# Fitting a nanobody to a DUF4926 protein

The starting design is a 117-residue nanobody that sits against strands, loops and a helix of a DUF4926 domain-containing protein from an unclassified Chamaesiphon. Every structure and outcome here is a computed prediction, not a measurement.

Target sequence: MKNPELFDVIELLIDLPAHSLCAGDRGAICEEYGNSQYEVEFTNSDGESIALVALSIDSFVIVWRSASKTWVPIAEKIQAILSALPEDNLSKVFEFARSVHNERISA

Starting nanobody: EVQLVESGGGLVQPGGSLRLSCAASGGTISDYDLGWFRQAPGKEREFVAAILNGIGGTAYADSVKGRFTISADNSKNTAYLQMNSLKPEDTAVYYCAKGDSLSDPDWGQGTLVTVSS

Folding the sequences together gives this model.
Amino acid sequence: MKNPELFDVIELLIDLPAHSLCAGDRGAICEEYGNSQYEVEFTNSDGESIALVALSIDSFVIVWRSASKTWVPIAEKIQAILSALPEDNLSKVFEFARSVHNERISA
Amino acid sequence: EVQLVESGGGLVQPGGSLRLSCAASGGTISDYDLGWFRQAPGKEREFVAAILNGIGGTAYADSVKGRFTISADNSKNTAYLQMNSLKPEDTAVYYCAKGDSLSDPDWGQGTLVTVSS
């Protein structure tokens, strides 16, 4: 749950149709604005910039921390997503998690 | 499940070169982030180099920038670390790693590089 920093790699949690971007697409933080707002650069596979988008911290999850040169653990990513969710959404997540847990036995 | 096997370590003199390989099985390396890390005796594991999927870039530790090059050959499903101008302080066990957004990183067992006269 550490705050995003410059050059961290993020994944979108939302679609951005105006930019032809979808949830799961990756970008890099290139500017910090304060008030939980960040400028994120999205690139194509050739490294060319395709969008610069100002995003709220609630719109993405960090997947790589540039300062420490480490991948973010999946449990930390899940916790970050959960901490931004309202109570109603958390109930839905709990039900799904319980369902997945039950499926482990049959695997 | 993707498995990673490092190879190419050995003894080399200062100023020498070595290429490490990381062969992957059970998955396609172009789907993942790829990284090299190292651990010297008595020290913490440290970052060396990475290819970060989906953003078109590579990252290097300052201590190896200009001397080491990370690359991947998708046809051989293998990642490489080309190490040039080796120094005694590069002595370490080198680990290949893969990362993706849906799991914690997987690591190889490591390959030893010793730089000594």
């Amino acid at each position: 749950m550490k705050n995003p920093e410059l050059f961290d790699v993020i994944e979108l949690l939302i679609d951005l149709p105006a930019h032809s971007l979808c949830a799961g697409d990756r970008g890099a933080i290139c500017e910090e604005y304060g008030n939980s707002q960040y400028e994120v650069e999205f690139t194509n596979s050739d490294g060319e910039s395709i969008a610069l988008v100002a995003l709220s911290i609630d719109s993405f999850v960090i997947v790589w921390r540039s300062a420490s040169k480490t991948w973010v653990p999946i449990a930390e990513k899940i916790q970050a997503i959960l901490s931004a969710l309202p109570e109603d959404n958390l109930s839905k997540v709990f039900e799904f998690a319980r369902s997945v847990h039950n499926e482990r036995i049959s695997a | 499940e993707v498995q990673l096997v490092e190879s190419g370590g050995g003894l080399v003199q200062p100023g020498g070169s070595l290429r490490l390989s990381c062969a992957a099985s059970g998955g396609t390396i172009s789907d993942y982030d790829l990284g090299w890390f190292r651990q010297a005796p008595g020290k913490e594991r440290e970052f060396v180099a990475a290819i970060l999927n989906g953003i078109g870039g590579t990252a290097y530790a300052d201590s190896v920038k200009g001397r080491f090059t990370i690359s991947a050959d998708n046809s051989k499903n293998t990642a490489y670390l080309q190490m040039n101008s080796l120094k005694p302080e590069d002595t370490a066990v080198y680990y290949c790693a893969k990362g993706d957004s849906l799991s914690d990183p997987d690591w190889g067992q490591g390959t030893l590089v010793t730089v000594s006269s």

Numbering runs sequentially along each chain and follows no antibody scheme. Residues belong to the nanobody unless marked as the target's.

Asp33 of CDR1, framework Phe37, and Ala97 and Pro105 of CDR3 gather around target Trp71. Asp33 also hydrogen-bonds to it and forms a salt bridge with target Arg26. Framework Phe47 lies against target Trp64 and Lys69.

In CDR2, Leu52 meets target Trp64, and Ile55 rests on target Val9, Arg26 and Gly27. Backbone hydrogen bonds link Asn53 to target Arg26 and Ile55 to target Thr43. In CDR3, Ser101 hydrogen-bonds with target Glu11 and Lys77, and Asp104 with the backbone of target Ile74.

## CDR2 and its partners in the other loops

What happens with Ile55Ser in CDR2?

Result: The candidate ranks far lower than the starting design. Isoleucine covered target Val9, Arg26 and Gly27, whereas the serine version cannot be placed reliably. A small polar side chain probably leaves too much of this patch uncovered.

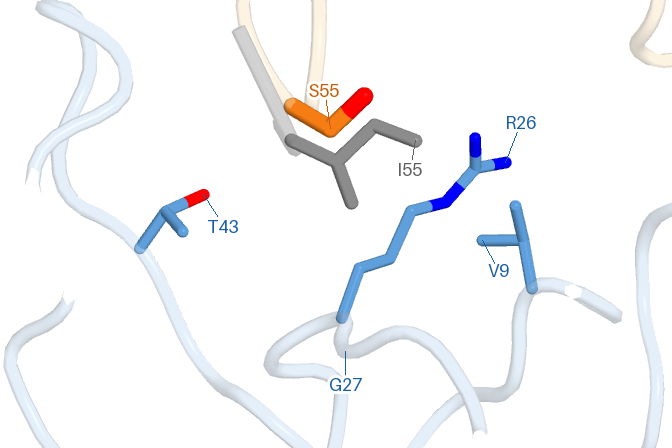
Ile55Ser laid onto the earlier pose, with the old side chain gray, the new one orange, and target Val9, Arg26, Gly27 and Thr43 blue. The close-ups each come from a single predicted structure, whose polar contacts are dashed; only those that persist from model to model count as bonds in the text.

How does Leu34Phe + Ile55Met + Ala97Leu, a change in each CDR, compare?

Result: It ranks lower. Position 34 still only grazes target Trp71. Met55 keeps isoleucine's packing but loses the bond to target Thr43, and Leu97 leaves target Trp71. The nanobody shifts, bringing Ala50 and Leu52 onto that ring while Ser101 and Asp104 lose their hydrogen bonds. No single change can be blamed.

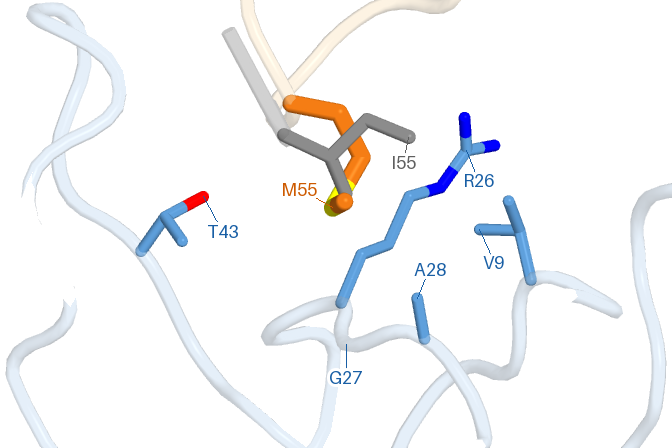
Ile55Met with target Val9, Arg26, Gly27, Ala28 and Thr43.

What follows from Asp33Met + Leu52Phe + Ser101His?

Result: This combination ranks far lower, and its position on the target is uncertain. Methionine cannot reproduce Asp33's salt bridge to target Arg26. That may matter, but the residues facing target Trp64, Glu11 and Lys77 change too.

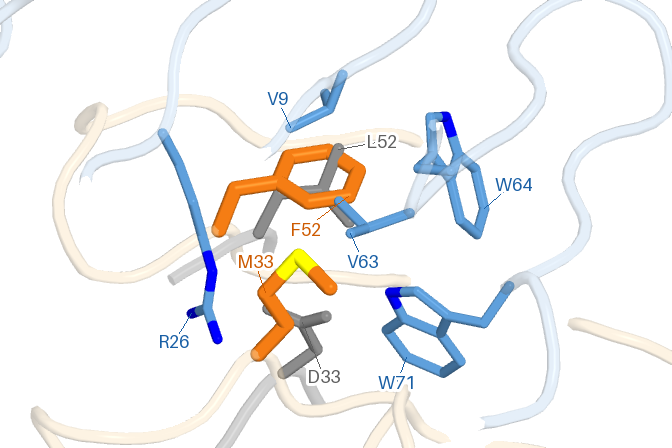
Asp33Met and Leu52Phe with target Val9, Arg26, Trp64 and Trp71.

## Around target Trp71

What does Lys98Arg do in CDR3?

Result: It ranks higher and becomes the running best. Both side chains are positively charged, and both residues only brush target Trp71, so the contacts do not explain the gain.

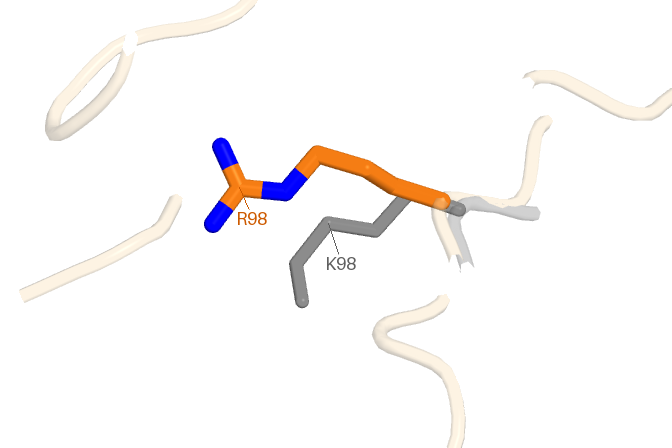
Lys98Arg, with no target residue close enough to draw.

With Arg98 carried forward, how does Gly35Leu in CDR1 fare?

Result: Leucine ranks far lower. Gly35 lay at the edge of target Trp71, and no dependable pose emerges after the change. There may be little room for a side chain beside the ring.

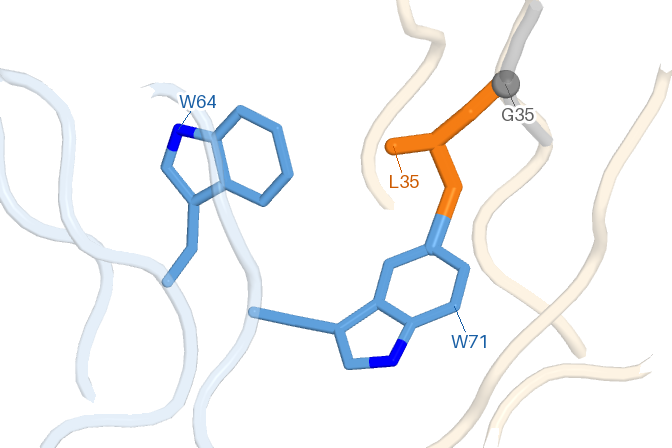
Gly35Leu with target Trp64 and Trp71.

What about Gly99Leu in CDR3?

Result: This also ranks far lower. Glycine made only glancing contact with target Trp71, yet the leucine version finds no clear placement. Crowding or lost backbone flexibility could be responsible.

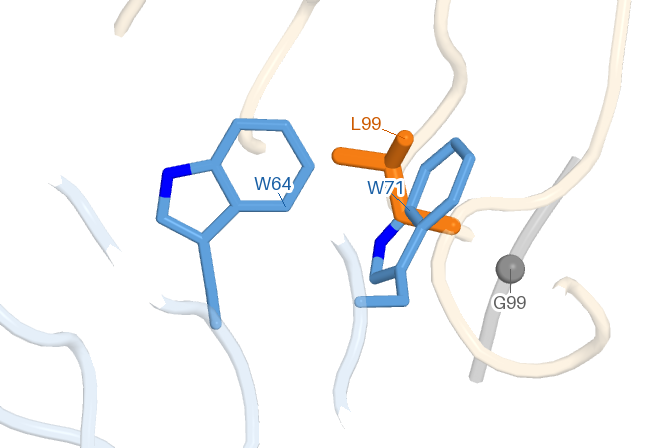
Gly99Leu laid onto the earlier pose, with target Trp64 and Trp71.

How does CDR3 respond to Pro105Asp?

Result: The candidate ranks about level with the running best and is not kept. Proline lay against target Trp71, while aspartate has no lasting partner. Phe47, Ala50 and Leu52 now reach the ring. This may offset Ala97 leaving it, Ile55 leaving target Gly27, and Ser101 losing its bond to target Glu11.

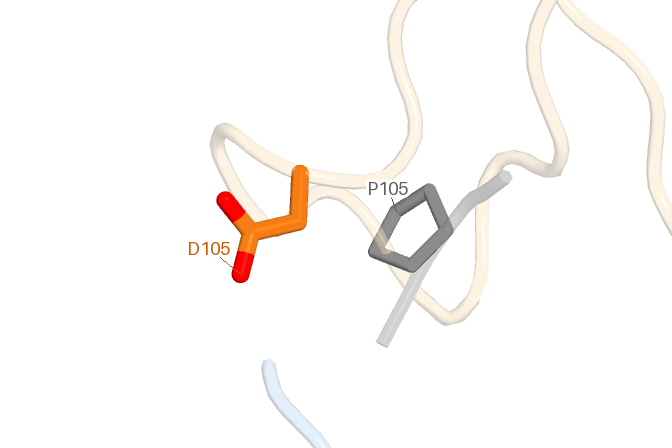
Pro105Asp, with the old binder laid onto the new pose and no target residue close enough to draw.

What is the effect of Asp33Tyr in CDR1?

Result: It ranks far lower. Aspartate linked target Arg26 and Trp71, and with tyrosine the modelled placement becomes unreliable. The site probably favors a short acid that can pair with the arginine while fitting beside the ring.

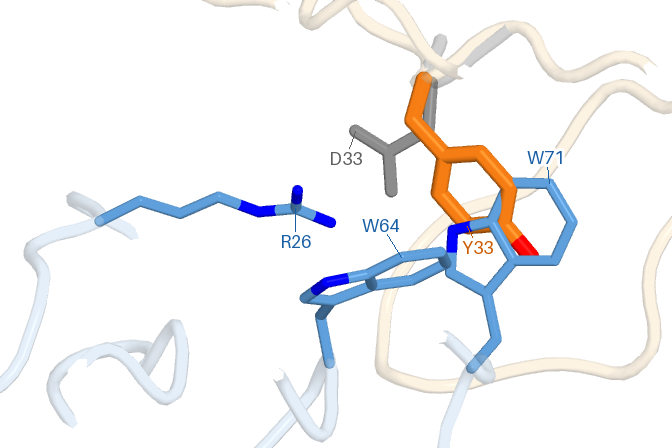
Asp33Tyr laid onto the earlier pose, with target Arg26, Trp64 and Trp71.

## CDR2 against target Val9, Arg26 and Trp64

Where does Leu52Phe + Gly54Ser + Arg98His place?

Result: It ranks about the same, so the running best stays. Phe52 extends leucine's contact with target Trp64 to target Val9 and Trp71. Ser54 settles against target Arg26, which glycine only skimmed, and His98 has no persistent contact. Losses may balance the new packing: Asp33 and Asn53 give up their hydrogen bonds, and Ile55 leaves target Val9.

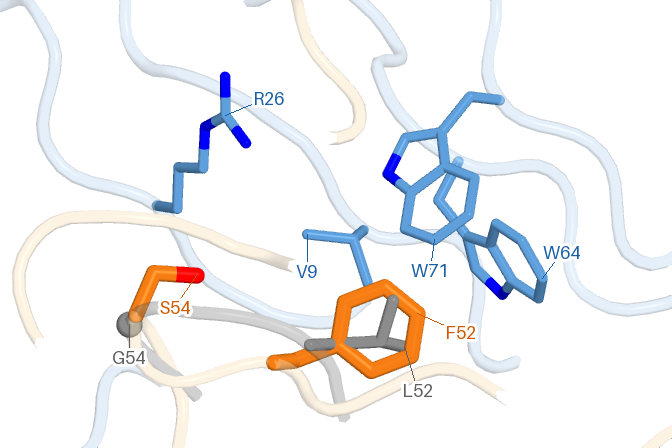
Leu52Phe and Gly54Ser with target Val9, Arg26, Trp64 and Trp71.

What does Leu52Trp do?

Result: Tryptophan ranks far lower. Leucine fitted against target Trp64, but this candidate has no trustworthy pose. Since phenylalanine can be accommodated here, the larger double ring may exceed the available space.

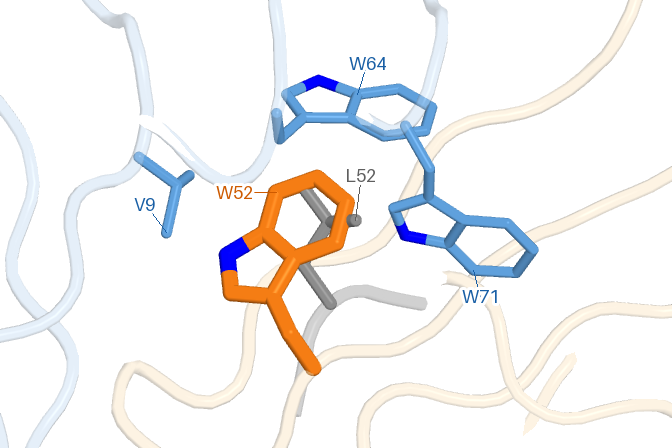
Leu52Trp with target Val9, Trp64 and Trp71.

How does Ile55Glu + Ser103Gly + Pro105Ala, spanning CDR2 and CDR3, perform?

Result: The set ranks far lower and cannot be positioned with confidence. It puts a charge where isoleucine met target Val9, removes the proline ring beside target Trp71, and trims a serine on the fringe of target Ile74 and Lys77. Their effects cannot be separated here.

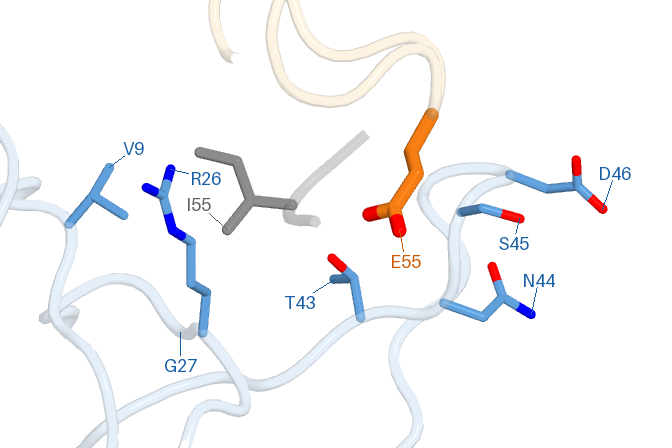
Ile55Glu laid onto the earlier pose, with target Val9, Arg26, Gly27 and Thr43 through Asp46.

And Ile55Glu alone?

Result: It too ranks far lower, so this change is sufficient for a large drop. Isoleucine's packing gives way to an uncertain pose. Although target Arg26 is close, the position seems to need nonpolar contact more than an opposite charge.

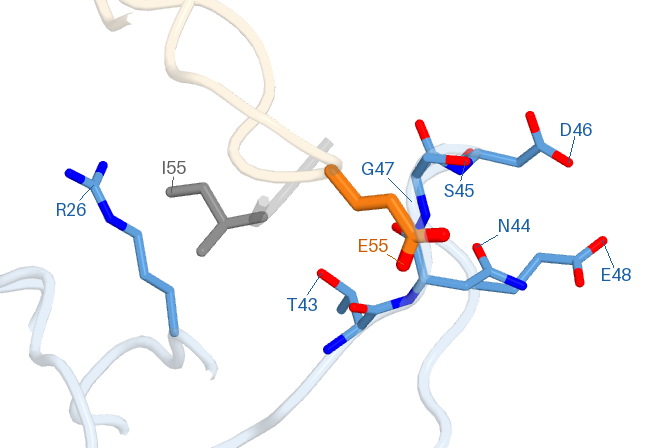
Ile55Glu laid onto the earlier pose, with target Arg26 and Thr43 through Glu48.

## The rim and the ring of target Trp71

What comes of Gly57Lys in CDR2?

Result: The candidate ranks higher, and Lys57 joins Arg98 in the running best. Glycine had no regular partner, whereas lysine's long side chain reaches target Ala28. The pose shifts, drawing Phe47, Ala50 and Leu52 onto target Trp71 as Ala97 leaves it. Asn53 loses its bond to target Arg26, and Ile55 its contact with target Gly27. The gain may reflect the added reach, the repositioning, or both.

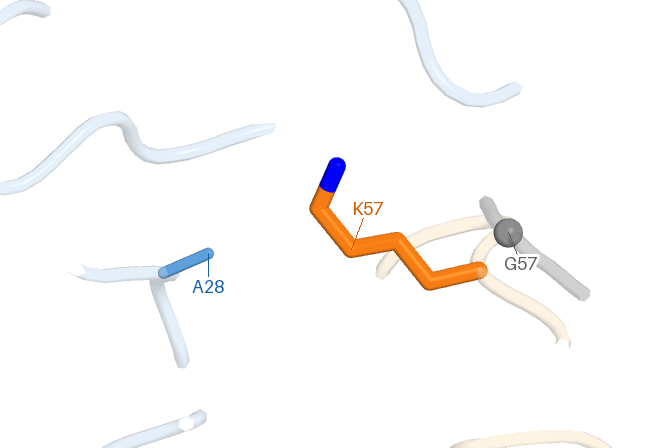
Gly57Lys with target Ala28.

How does Leu102Ser in CDR3 compare?

Result: The ranking is essentially unchanged, and the change is not adopted. Leu102 leaned on target Trp71, while serine just brushes target Ile74 and Lys77. In the shifted pose, Ile55 regains target Gly27, Ala97 target Trp71, and Ser101 target Glu11. Phe47 and Ala50 give up tryptophan contacts, apparently an even trade.

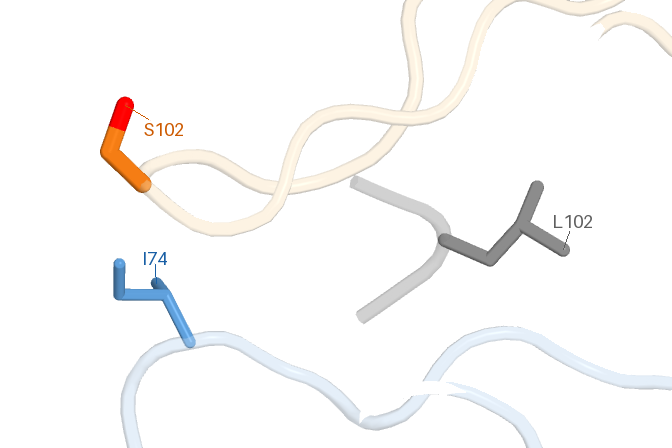
Leu102Ser with target Ile74, the old binder laid onto the new pose.

What happens with Leu34Val + Gly35Pro + Ile51Thr in CDR1 and CDR2?

Result: Together they rank far lower. All three original residues skimmed target Trp71. Pro35 now presses against it, while Val34 and Thr51 lose touch. Ile55 regains target Gly27, but Ala50 leaves target Trp64 and Asp62 loses a salt bridge to target Lys69. Proline's rigidity or poorer packing within the nanobody might contribute, though neither is isolated.

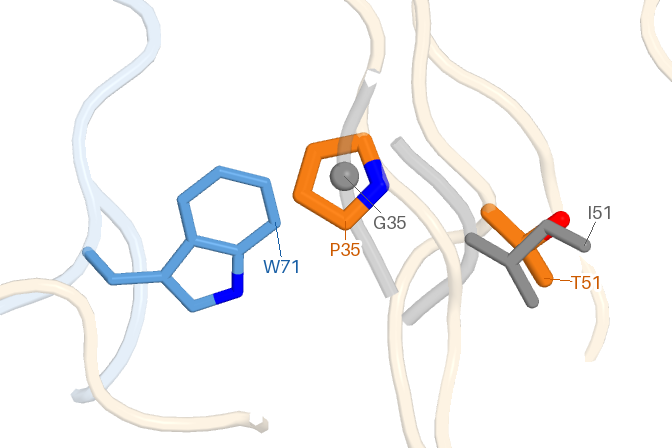
Gly35Pro and Ile51Thr with target Trp71.

## Around target Arg26 and Thr43

Where does Ile55Arg place?

Result: Arginine ranks far lower. Isoleucine lay on target Val9 and Arg26, and its replacement yields no convincing arrangement. Repulsion from target Arg26 is possible, but the drops with serine and glutamate suggest that lost hydrophobic fit is the shared problem.

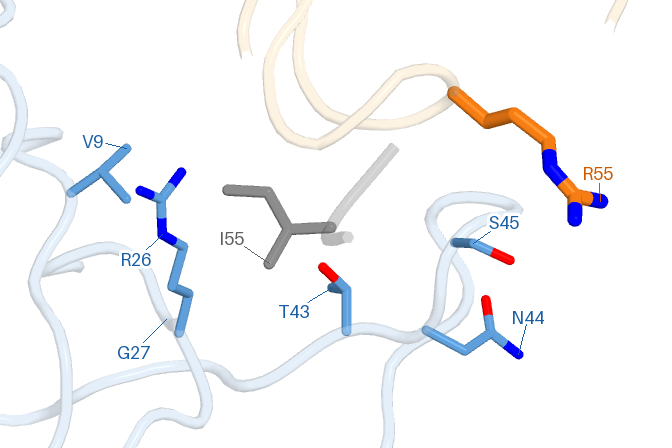
Ile55Arg laid onto the earlier pose, with target Val9, Arg26, Gly27 and Thr43.

What does Leu52Phe + Gly54Asp + Leu102Ser produce?

Result: It ranks higher, and all three changes enter the running best. Where glycine hardly met the target, Asp54 forms a salt bridge with target Arg26 and a backbone-to-backbone hydrogen bond with target Ser45. Phe52 keeps target Trp64 and exchanges target Trp71 for target Val9. Ser102 also leaves target Trp71, lying lightly by target Ile74 and Lys77.

Elsewhere, Lys57 gains a salt bridge with target Glu41, Ala97 returns to target Trp71, and Ser101 bonds to target Glu11, while Phe47, Ala50 and Ala59 lose some tryptophan packing. The new charge pairs are a plausible reason for the gain, but Asp54 is not tested alone, so the credit belongs to the combination.

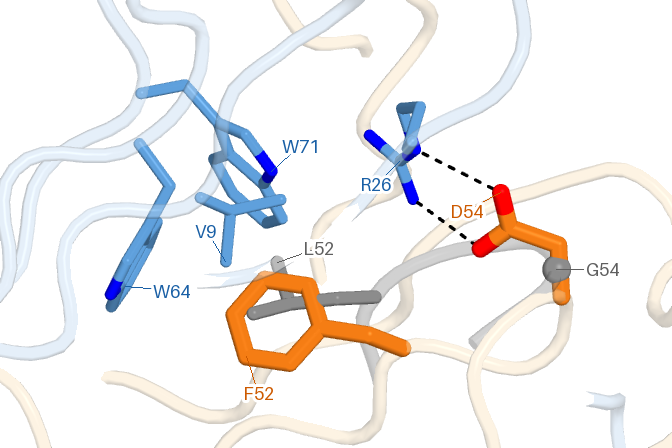
Leu52Phe and Gly54Asp with target Val9, Arg26, Trp64 and Trp71.

On this background, how does Ile55Tyr fare?

Result: The candidate ranks far lower. Tyrosine keeps isoleucine's contacts and adds packing against target Gly27 and Thr43, while Phe47, Ala50 and Phe52 move onto target Trp71. However, Ala97 leaves that ring, Asp54 loses its bond to target Ser45, and Lys57 its salt bridge to target Glu41. The bulkier side chain seems to gain contact at its neighbors' expense.

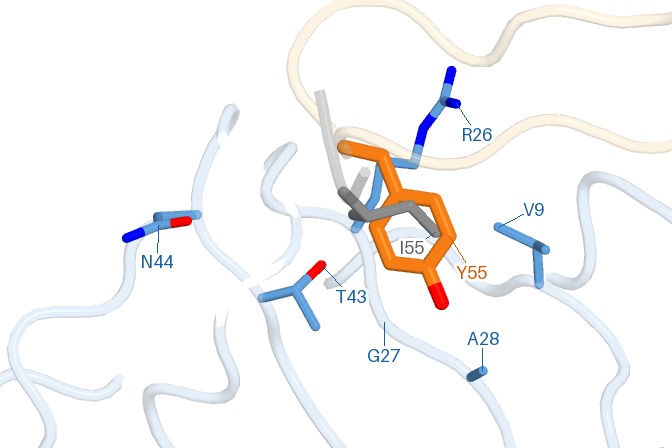
Ile55Tyr with target Val9, Arg26, Gly27 and Thr43.

What is the effect of Asp33Leu + Lys57Arg + Asp100Glu?

Result: This set ranks far lower. Leu33 lies against target Trp64 and Trp71 but lacks aspartate's salt bridge and hydrogen bond. Arg57 keeps the pairing with target Glu41 and adds contact with target Ala28. In CDR3, Glu100 remains peripheral, near target Arg26 and Lys77, and Asp104 loses its bond to target Ile74. Losing Asp33 is a likely cause, given the tyrosine result there, though the other changes may contribute.

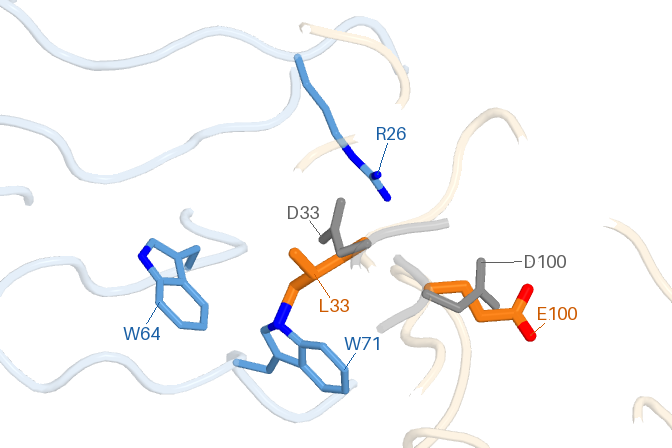
Asp33Leu and Asp100Glu with target Arg26, Trp64 and Trp71.

## The whole interface

The best design overall carries Leu52Phe + Gly54Asp + Gly57Lys + Lys98Arg + Leu102Ser. It ranks far higher than the start, and its interface is predicted with confidence.

Final nanobody: EVQLVESGGGLVQPGGSLRLSCAASGGTISDYDLGWFRQAPGKEREFVAAIFNDIGKTAYADSVKGRFTISADNSKNTAYLQMNSLKPEDTAVYYCARGDSSSDPDWGQGTLVTVSS

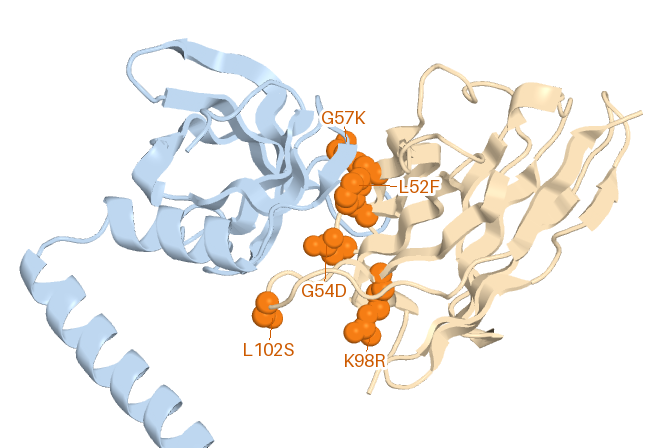
The final complex, with the target pale blue, the nanobody pale orange, and side chains that differ from the start as orange spheres.

The predictions favor nonpolar packing around the target's tryptophans: Phe37, Ala97 and Pro105 against target Trp71, and Phe47, Ala50 and Phe52 against target Trp64. Some of this packing is exchangeable, since Pro105Asp and Leu102Ser each leave the ranking about level. Position 55 is stricter. It favors compact, branched isoleucine on target Val9 and Arg26, and every candidate replacing it ranks lower.

Around this core, the predictions favor matched charges, with short acids at 33 and 54 for target Arg26 and lysine at 57 for target Glu41. Polar Ser101 and Asp104 tie CDR3 to target Glu11, Lys77 and Ile74. Arginine is preferred to lysine at 98, for reasons the contacts do not reveal.

They disfavor replacing Asp33, putting leucine in place of Gly35 or Gly99, and enlarging position 52 to tryptophan. Added bulk appears useful only where the surrounding salt bridges can stay in place.